# Reworking a nanobody against a YCII-related protein

The starting design is a nanobody that sits on a YCII-related domain-containing protein from the Terrabacteria group, using all three of its binding loops, the CDRs.

Target: MAYFVLKFVPHRPDFPADLSDAESSVMNEHFAYWQKRLKDGVAVVYGPVGDPAGVWGLAVVEVGAHADALALRDGDPVVAGGLGVTEVYPMLNALVR

Starting nanobody: EVQLVESGGGLVQAGESLRLSCAASGSNFLAIEMGWYRQPPGKQREGVAAITFFGKTTYAESVKGRFAISKANAKNTVYLQMNSLRPEDTAVYYCKVVLWSFQYWGQGTQVTVSS

Computed backbone of the complex, before any changes:
């Protein structure tokens, strides 16, 4: 098993404070997507990061391969819905609880 | 789940002040933004003031210089100090809390400004 960082960067700096109704629906699906991955033990941690340059979304996942991390990226409603771009990075070492 | 409790509304004379408060309760969370909206009689709901997690404030032009938004992070509470009130400030005032995946609204508190 390996650990990966998924960093979701929204297309605009005021996200999510300026969401449309359609974007808000995508964000609700995004929450459910990661809540399930937390419950299943796939996600180690999930949540927004308070960056002064703009809030972005973090997920750390435990999966078998890099391709599995890419599949999690592609399955995320915010990526499919075009709300931003998710970067995927392997963790070269991970200490977990 | 976040629950919002608004208070501080009421009936006042033009030129007087009111202070609204909105206490947010729920799981461990840090709001990305908290704010106040209002709906005047027969009109659409409009933004009044907002404050971000880092303390950046924004105001509608109609309230700049008269209203001041602030927050108490330890209490998950946002305040709206409304000075020099005018009859056109009469509205139901709603608290809004912005999280990453959800936005929450209070039930509203009536502010009535008589001339």

Numbering is sequential along each chain, rather than by an antibody scheme. Every structure and binding effect here is a model prediction, not an experimental finding.

In CDR3, Trp100 nestles among the target's Phe8, Phe15, Pro16, Met27, Pro48, Val55, Trp56 and Gly57 and hydrogen-bonds to its His30. Ser101 and Phe102 meet the helix carrying target Phe31, while Val98 and Gln103 reach target Pro16. Ile32 in CDR1 and Phe54 in CDR2 make contacts alongside.

Each round changes the baseline, the best design so far.

## Round 1: Leu99→Phe and Trp100→Tyr

Leu99 grazes target Pro16, and Trp100 occupies the largely hydrophobic pocket. How does complex formation fare with these changes?

Result: It is predicted to be strongly disfavoured, so the baseline stays.

No reliable binding pose emerges. Tyrosine may fill the pocket less well than tryptophan, though Phe99 could also be responsible.

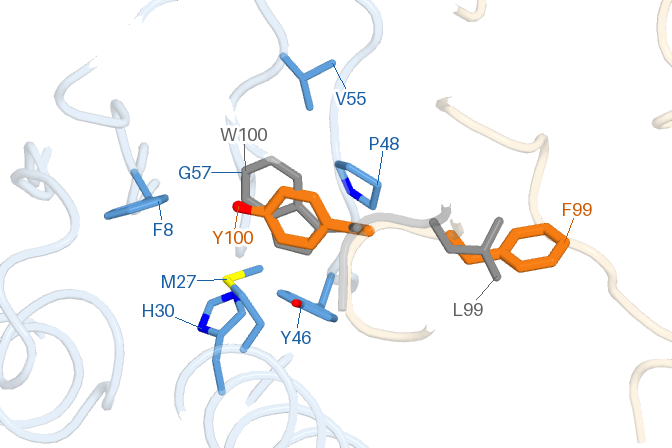
Trp100→Tyr and Leu99→Phe near target Met27, His30 and Tyr46, with old side chains gray, new ones orange and target residues blue. The close-ups each come from a single predicted structure, whose polar contacts are dashed; a bond that most other predictions lack is treated as absent in the text.

## Round 2: Glu33→Gln and Gln103→Arg

Glu33 brushes target Ala17, and Gln103 hydrogen-bonds to the backbone of target Pro16. What does this pair do to binding?

Result: It strengthens predicted binding and becomes the baseline.

Gln33 rests against Ala17. Arg103 bonds to the backbone of target Leu19 and forms a salt bridge with target Asp21. That charge pairing is a plausible source of the gain, though neither change is tested alone.

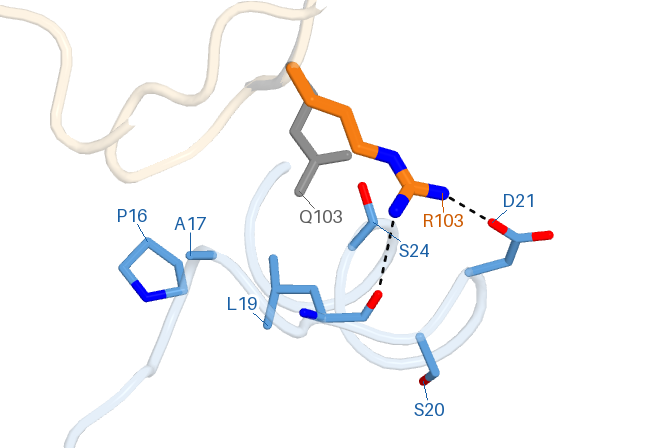
Gln103→Arg beside target Pro16, Leu19 and Asp21.

## Round 3: Lys96→Arg and Ser101→Thr

Lys96, in CDR3, skims target Ala17. Ser101 touches target Phe31 and hydrogen-bonds to Tyr46. Are these changes favourable or unfavourable?

Result: Neither; the prediction looks neutral, and the baseline stands.

Arg96 bonds to Ala17's backbone, but Gln33 loses its contact there. Thr101 touches target Met27 and Phe31, and the Tyr46 bond passes to Trp100. Gains and losses seem to cancel.

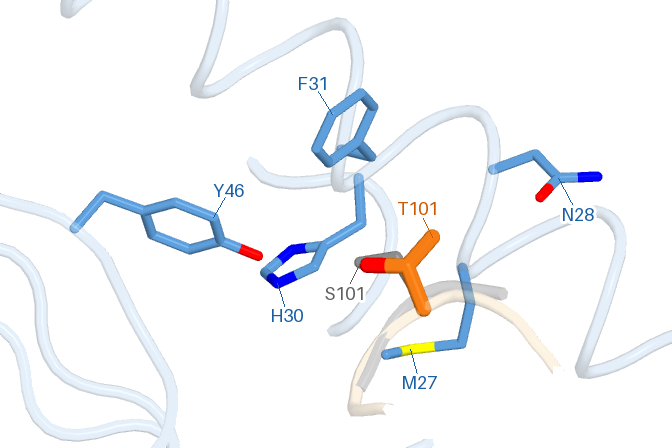
Ser101→Thr near target Met27, Phe31 and Tyr46.

## Round 4: Phe102→Asn and Arg103→Tyr

Phe102 lies against target Asn28 and Phe31, while Arg103 holds target Leu19 and Asp21. How would binding shift?

Result: It is predicted to weaken, and both changes are dropped.

Neither new residue keeps a lasting contact. Trp100 gains a bond to target Tyr46 and Ser101 reaches Met27, apparently too little to replace aromatic packing and a salt bridge.

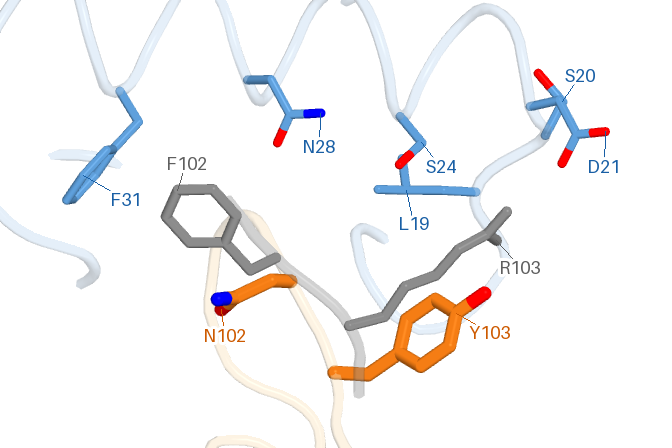
Arg103→Tyr and Phe102→Asn near target Asp21, Asn28 and Phe31.

## Round 5: Ile32→Ser and Phe102→Leu

Ile32 sits against target Pro16 and Val55, and Phe102 against Asn28 and Phe31. What happens to complex formation?

Result: It is predicted to be heavily disfavoured. The baseline remains.

The nanobody has no dependable placement. Serine gives up hydrophobic bulk and leucine gives up a flat ring, and either loss could matter.

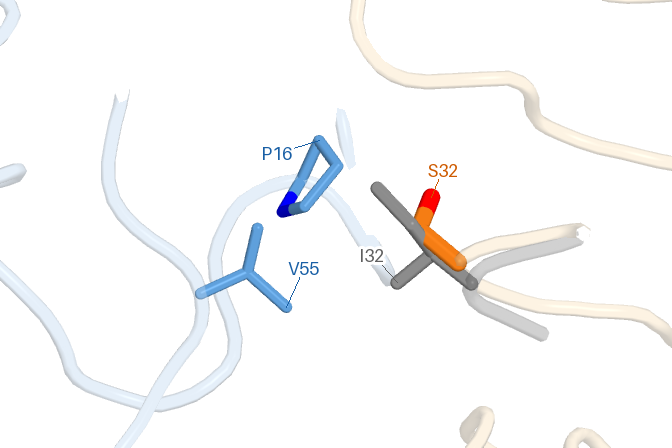
Ile32→Ser beside target Pro16 and Val55.

## Round 6: Ile32→Pro and Arg103→Tyr

Ile32 covers target Pro16 and Val55, and Arg103 pairs with target Asp21. What do these changes do to binding?

Result: They sharply weaken predicted binding and are discarded.

The pose becomes uncertain. Tyr103 still allowed a pose in round 4, which casts suspicion on proline, whose rigid backbone may distort CDR1.

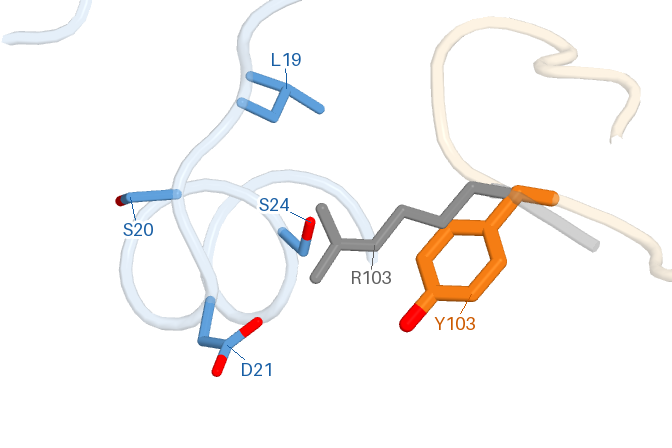
Arg103→Tyr near target Leu19, Asp21 and Ser24.

## Round 7: Lys56→Leu, Ser101→Gly and Arg103→Gly

Lys56, in CDR2, has no persistent partner. Ser101 meets target Phe31 and Tyr46, and Arg103 meets Leu19 and Asp21. Is this set favourable or unfavourable?

Result: Very unfavourable in the prediction, leaving the baseline in place.

No convincing complex forms in the model. The glycines remove interacting side chains and probably make CDR3 floppier.

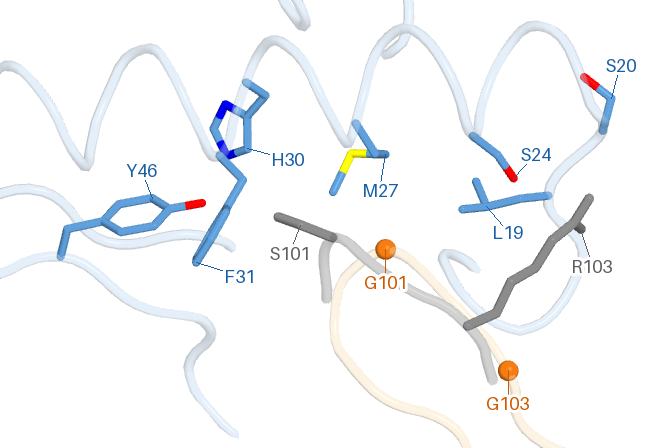
Ser101→Gly and Arg103→Gly near target Leu19, Phe31 and Tyr46.

## Round 8: Ile32→Val and Lys56→Gln

Ile32 leans on target Pro16 and Val55, while Lys56 has no regular contact. How would binding shift?

Result: It is not expected to shift, and the baseline is kept.

Val32 retains both contacts, and Gln56 stays unengaged. Valine branches close to the backbone just as isoleucine does, which may let it fit similarly.

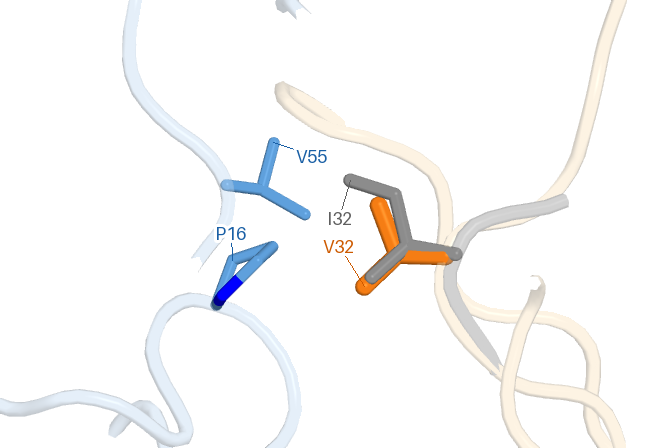
Ile32→Val beside target Pro16 and Val55.

## Round 9: Phe102→Asn and Arg103→Met

Phe102 contacts target Asn28 and Phe31, and Arg103 bonds to Leu19 and Asp21. What is the outlook for complex formation?

Result: It is predicted to be strongly disfavoured, so neither change stays.

The model cannot settle on a pose. Methionine has much of arginine's reach but no charge for Asp21, and asparagine lacks a ring for Phe31.

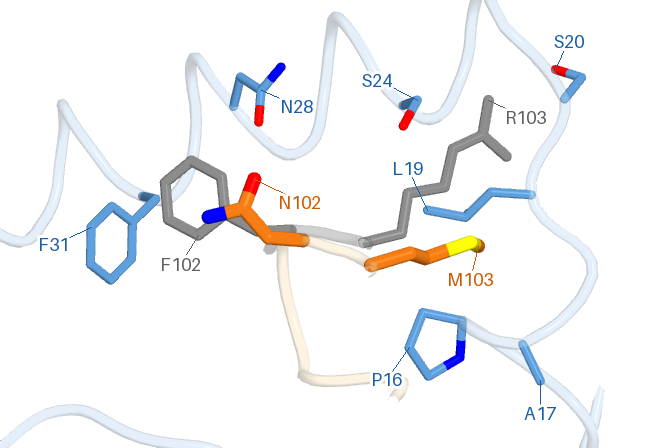
Arg103→Met and Phe102→Asn near target Leu19, Ser24 and Phe31.

## Round 10: Gln33→Lys, Phe54→Tyr and Phe102→His

Gln33 touches target Ala17, Phe54 covers the target's Gly50–Asp51–Pro52 loop, and Phe102 meets Asn28 and Phe31. What does this trio do to binding?

Result: It weakens predicted binding, and the baseline holds.

Lys33 keeps Ala17, Tyr54 adds a bond to Gly50's backbone, and Trp100 bonds to target Tyr46. His102 keeps only Phe31. Its smaller, more polar ring or the added charge at 33 may outweigh the new bonds.

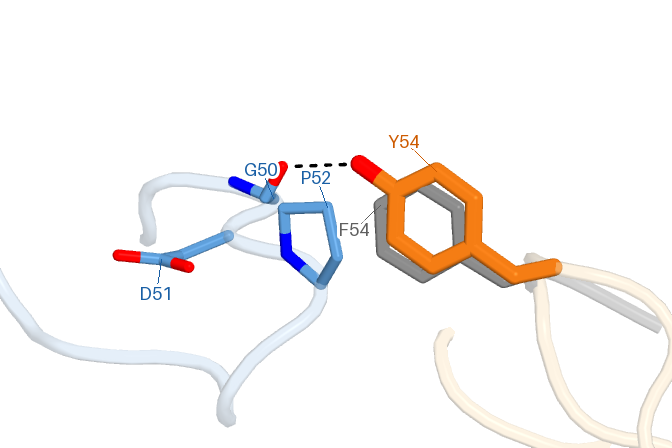
Phe54→Tyr beside target Gly50, Asp51 and Pro52.

## Round 11: Phe54→Ile and Phe102→Tyr

Phe54 rests on the target's Gly50–Pro52 loop, and Phe102 on Asn28 and Phe31. Are these changes favourable or unfavourable?

Result: Neither; predicted binding is about level, so the baseline stays.

Tyr102 preserves both contacts. Ile54 only grazes Pro52, but the nanobody's Phe53 now meets target Gly50 and Val55, perhaps compensating. Trp100 also bonds to target Tyr46.

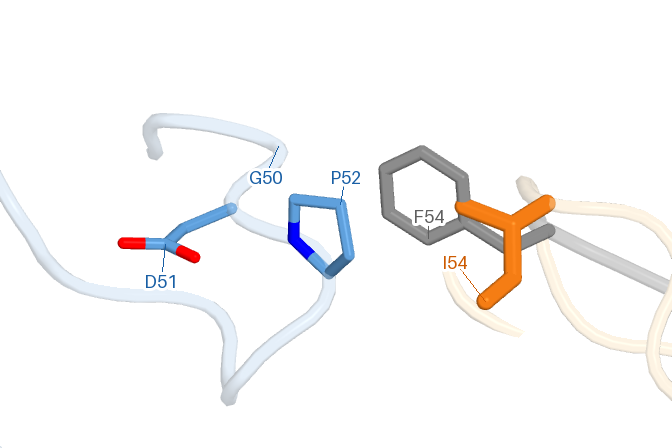
Phe54→Ile beside target Gly50, Asp51 and Pro52.

## Round 12: Phe54→Trp and Trp100→Phe

Phe54 lies along the target's Gly50–Pro52 loop, and Trp100 fills the pocket. How would binding shift if they traded ring types?

Result: It would likely weaken greatly, the model predicts, and the swap is dropped.

No trustworthy pose remains. Phenylalanine is smaller and lacks tryptophan's hydrogen-bond donor. This echoes round 1, though Trp54 may contribute.

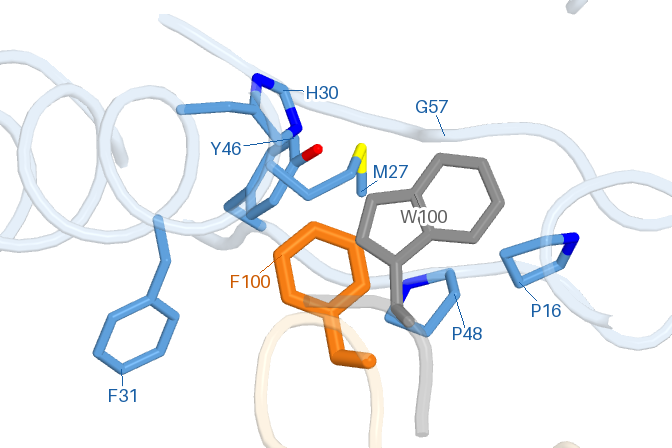
Trp100→Phe among target Pro16, Met27, His30 and Pro48.

## Round 13: Gln33→Glu, Phe54→Asp and Leu99→Glu

Gln33 touches target Ala17, Phe54 covers Gly50–Pro52, and Leu99 brushes Pro16. How does complex formation fare with three acidic replacements?

Result: It is predicted to be strongly favoured, giving a new baseline.

Glu33 keeps Ala17, while Asp54 and Glu99 only skim Pro52 and Pro16. Phe53 meets target Gly50 and Val55, and Trp100 bonds to Tyr46. Both also happened in the neutral round 11, so contacts alone don't explain the gain.

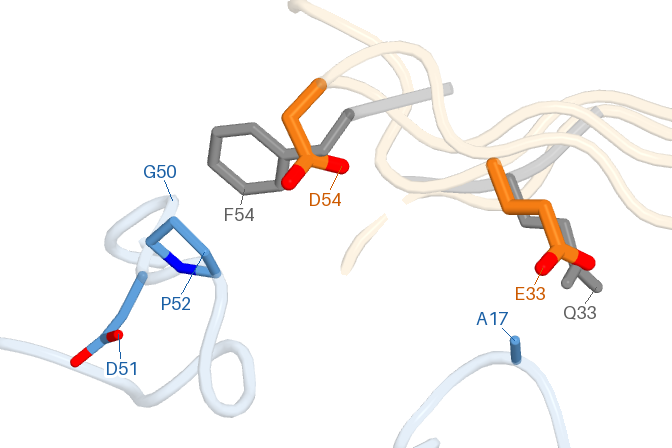
Phe54→Asp and Gln33→Glu near target Ala17 and Pro52.

## Round 14: Glu99→Ile and Ser101→Glu

Glu99 grazes target Pro16, and Ser101 now touches only Phe31. What does this pair do to binding?

Result: It greatly weakens predicted binding and is set aside.

Ile99 stays marginal. Glu101 touches Phe31 and takes the target Tyr46 hydrogen bond from Trp100. Placing a charge among aromatic rings may be costly, as may undoing Glu99.

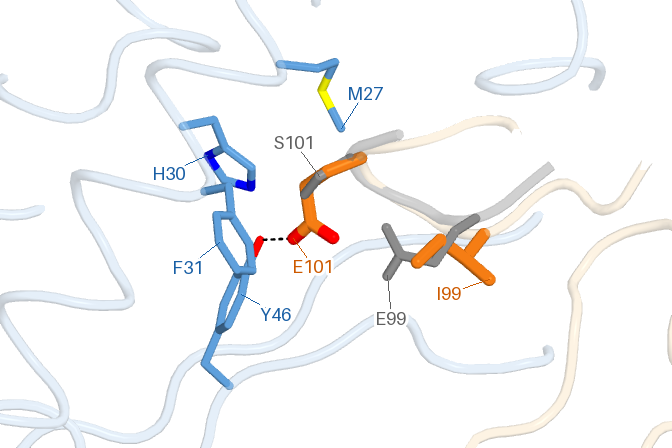
Ser101→Glu and Glu99→Ile, with target His30, Phe31 and Tyr46.

## Round 15: Ile32→Leu and Phe102→Gln

Ile32 contacts target Pro16 and Val55, and Phe102 lies against the Phe31 helix. Are these changes favourable or unfavourable?

Result: Strongly unfavourable, as modelled. The baseline is unchanged.

The placement becomes unreliable. Glutamine removes the ring at 102, and leucine branches differently from isoleucine or valine; the effects can't be separated.

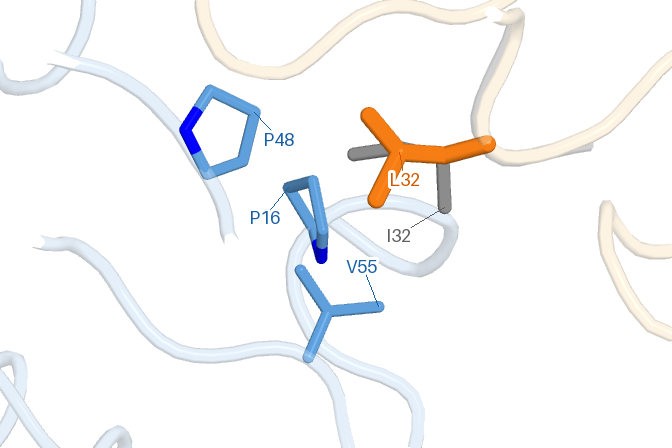
Ile32→Leu near target Pro16, Pro48 and Val55.

## Round 16: Phe53→Trp and Ser101→Phe

Phe53, in CDR2, touches target Gly50 and Val55, and Ser101 touches Phe31. How would binding shift with larger residues at both?

Result: It is predicted to strengthen, and this becomes the baseline.

Trp53 extends its coverage to target Asp51 and Pro52. Phe101 settles against target His30, Phe31 and Tyr46. Both rings probably bury more surface, and either or both may account for the gain.

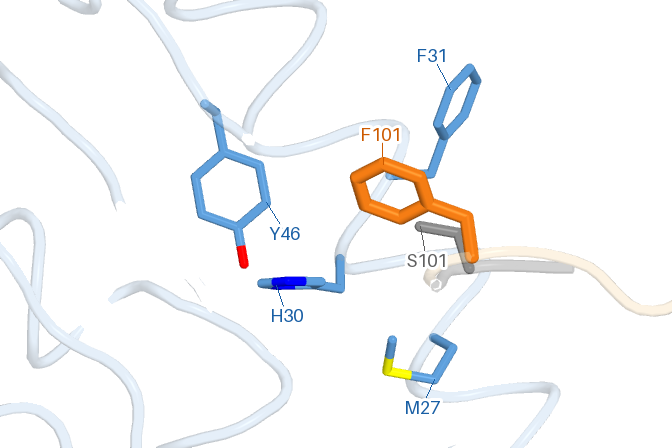
Ser101→Phe among target His30, Phe31 and Tyr46.

## Round 17: Glu33→Asp, Glu99→Gly and Phe101→Arg

Glu33 meets target Ala17, Glu99 skims Pro16, and Phe101 sits among His30, Phe31 and Tyr46. What happens to complex formation?

Result: It is predicted to be heavily disfavoured, so the baseline stands.

Asp33 and Gly99 keep similar contacts. Arg101 leaves His30 and Tyr46, touching target Met27 and Phe31 and bonding to Asn28. Phe102 loses Phe31, and Arg103 loses a hydrogen bond the baseline makes to target Ser24, suggesting that CDR3 sits differently.

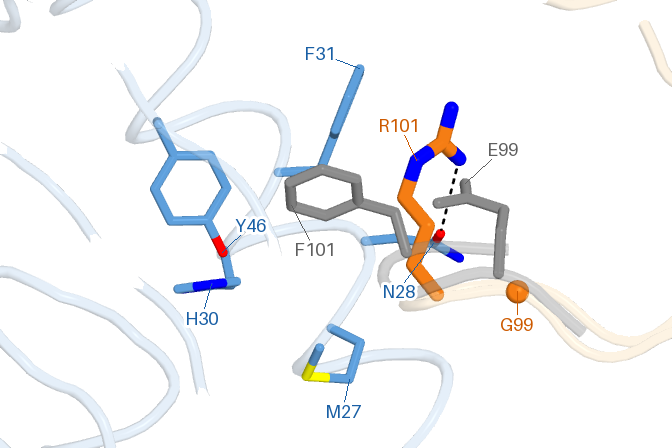
Phe101→Arg and Glu99→Gly, with target Met27, Asn28 and Phe31.

## Round 18: Phe101→Leu and Phe102→Asn

Phe101 contacts target His30, Phe31 and Tyr46, and Phe102 contacts Phe31. What do these changes do to binding?

Result: They sharply weaken predicted binding and are not kept.

Leu101 touches only target Met27 and Phe31, and Asn102 disengages. Lys56 gains a bond to target Pro52's backbone, but Trp53 loses Val55 and Arg103 loses Ser24. Removing both rings seems to loosen the wider interface.

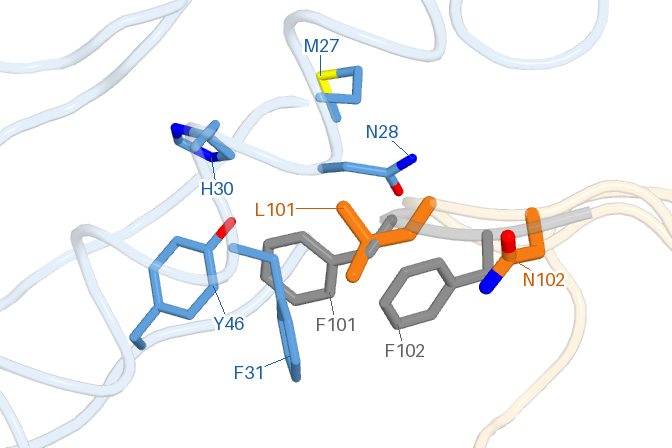
Phe101→Leu and Phe102→Asn near target Met27, His30 and Phe31.

## The final design

The best design comes from round 16, with a confidently modelled interface and far better predicted binding than the start. It carries Phe53→Trp, Phe54→Asp, Leu99→Glu, Ser101→Phe and Gln103→Arg; position 33 has returned to glutamate.

Final nanobody: EVQLVESGGGLVQAGESLRLSCAASGSNFLAIEMGWYRQPPGKQREGVAAITWDGKTTYAESVKGRFAISKANAKNTVYLQMNSLRPEDTAVYYCKVVEWFFRYWGQGTQVTVSS

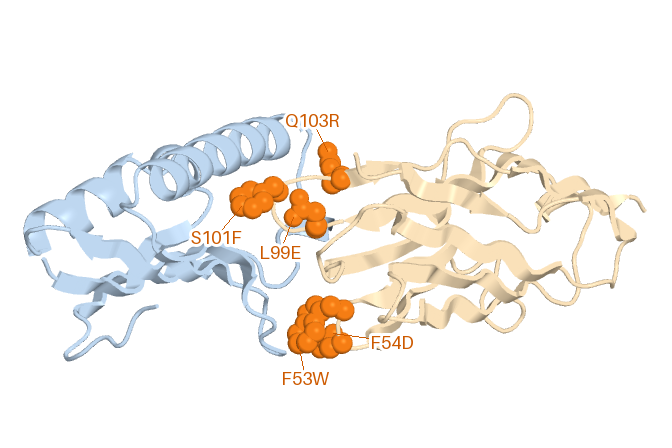
The final complex, with the target pale blue, the nanobody pale orange and side chains that differ from the start as orange spheres.

## What this target wants

Changes always came in groups, so these preferences are inferences. The predictions favour a tryptophan at nanobody position 100, filling the hydrophobic pocket and bonding to target Tyr46. Beside it, they favour phenylalanine at 101 for the target's His30, Phe31 and Tyr46, phenylalanine or tyrosine at 102 for Phe31, and arginine at 103 for Asp21, Ser24 and the Leu19 backbone.

Around that core, they favour isoleucine or valine at 32 against target Pro16 and Val55, and a broad ring at 53 over the Gly50–Pro52 loop. Val98 and Glu33, never singled out, cover target Ala17. Acidic residues suit the lightly engaged positions 54 and 99, for reasons the contacts leave open.

The predictions argue against smaller rings at 100, charge at 101, replacing the six-membered ring at 102, losing the positive charge at 103, and serine, proline or leucine at 32. An added hydrogen bond is no guarantee of better predicted binding, particularly when other contacts are lost along the way.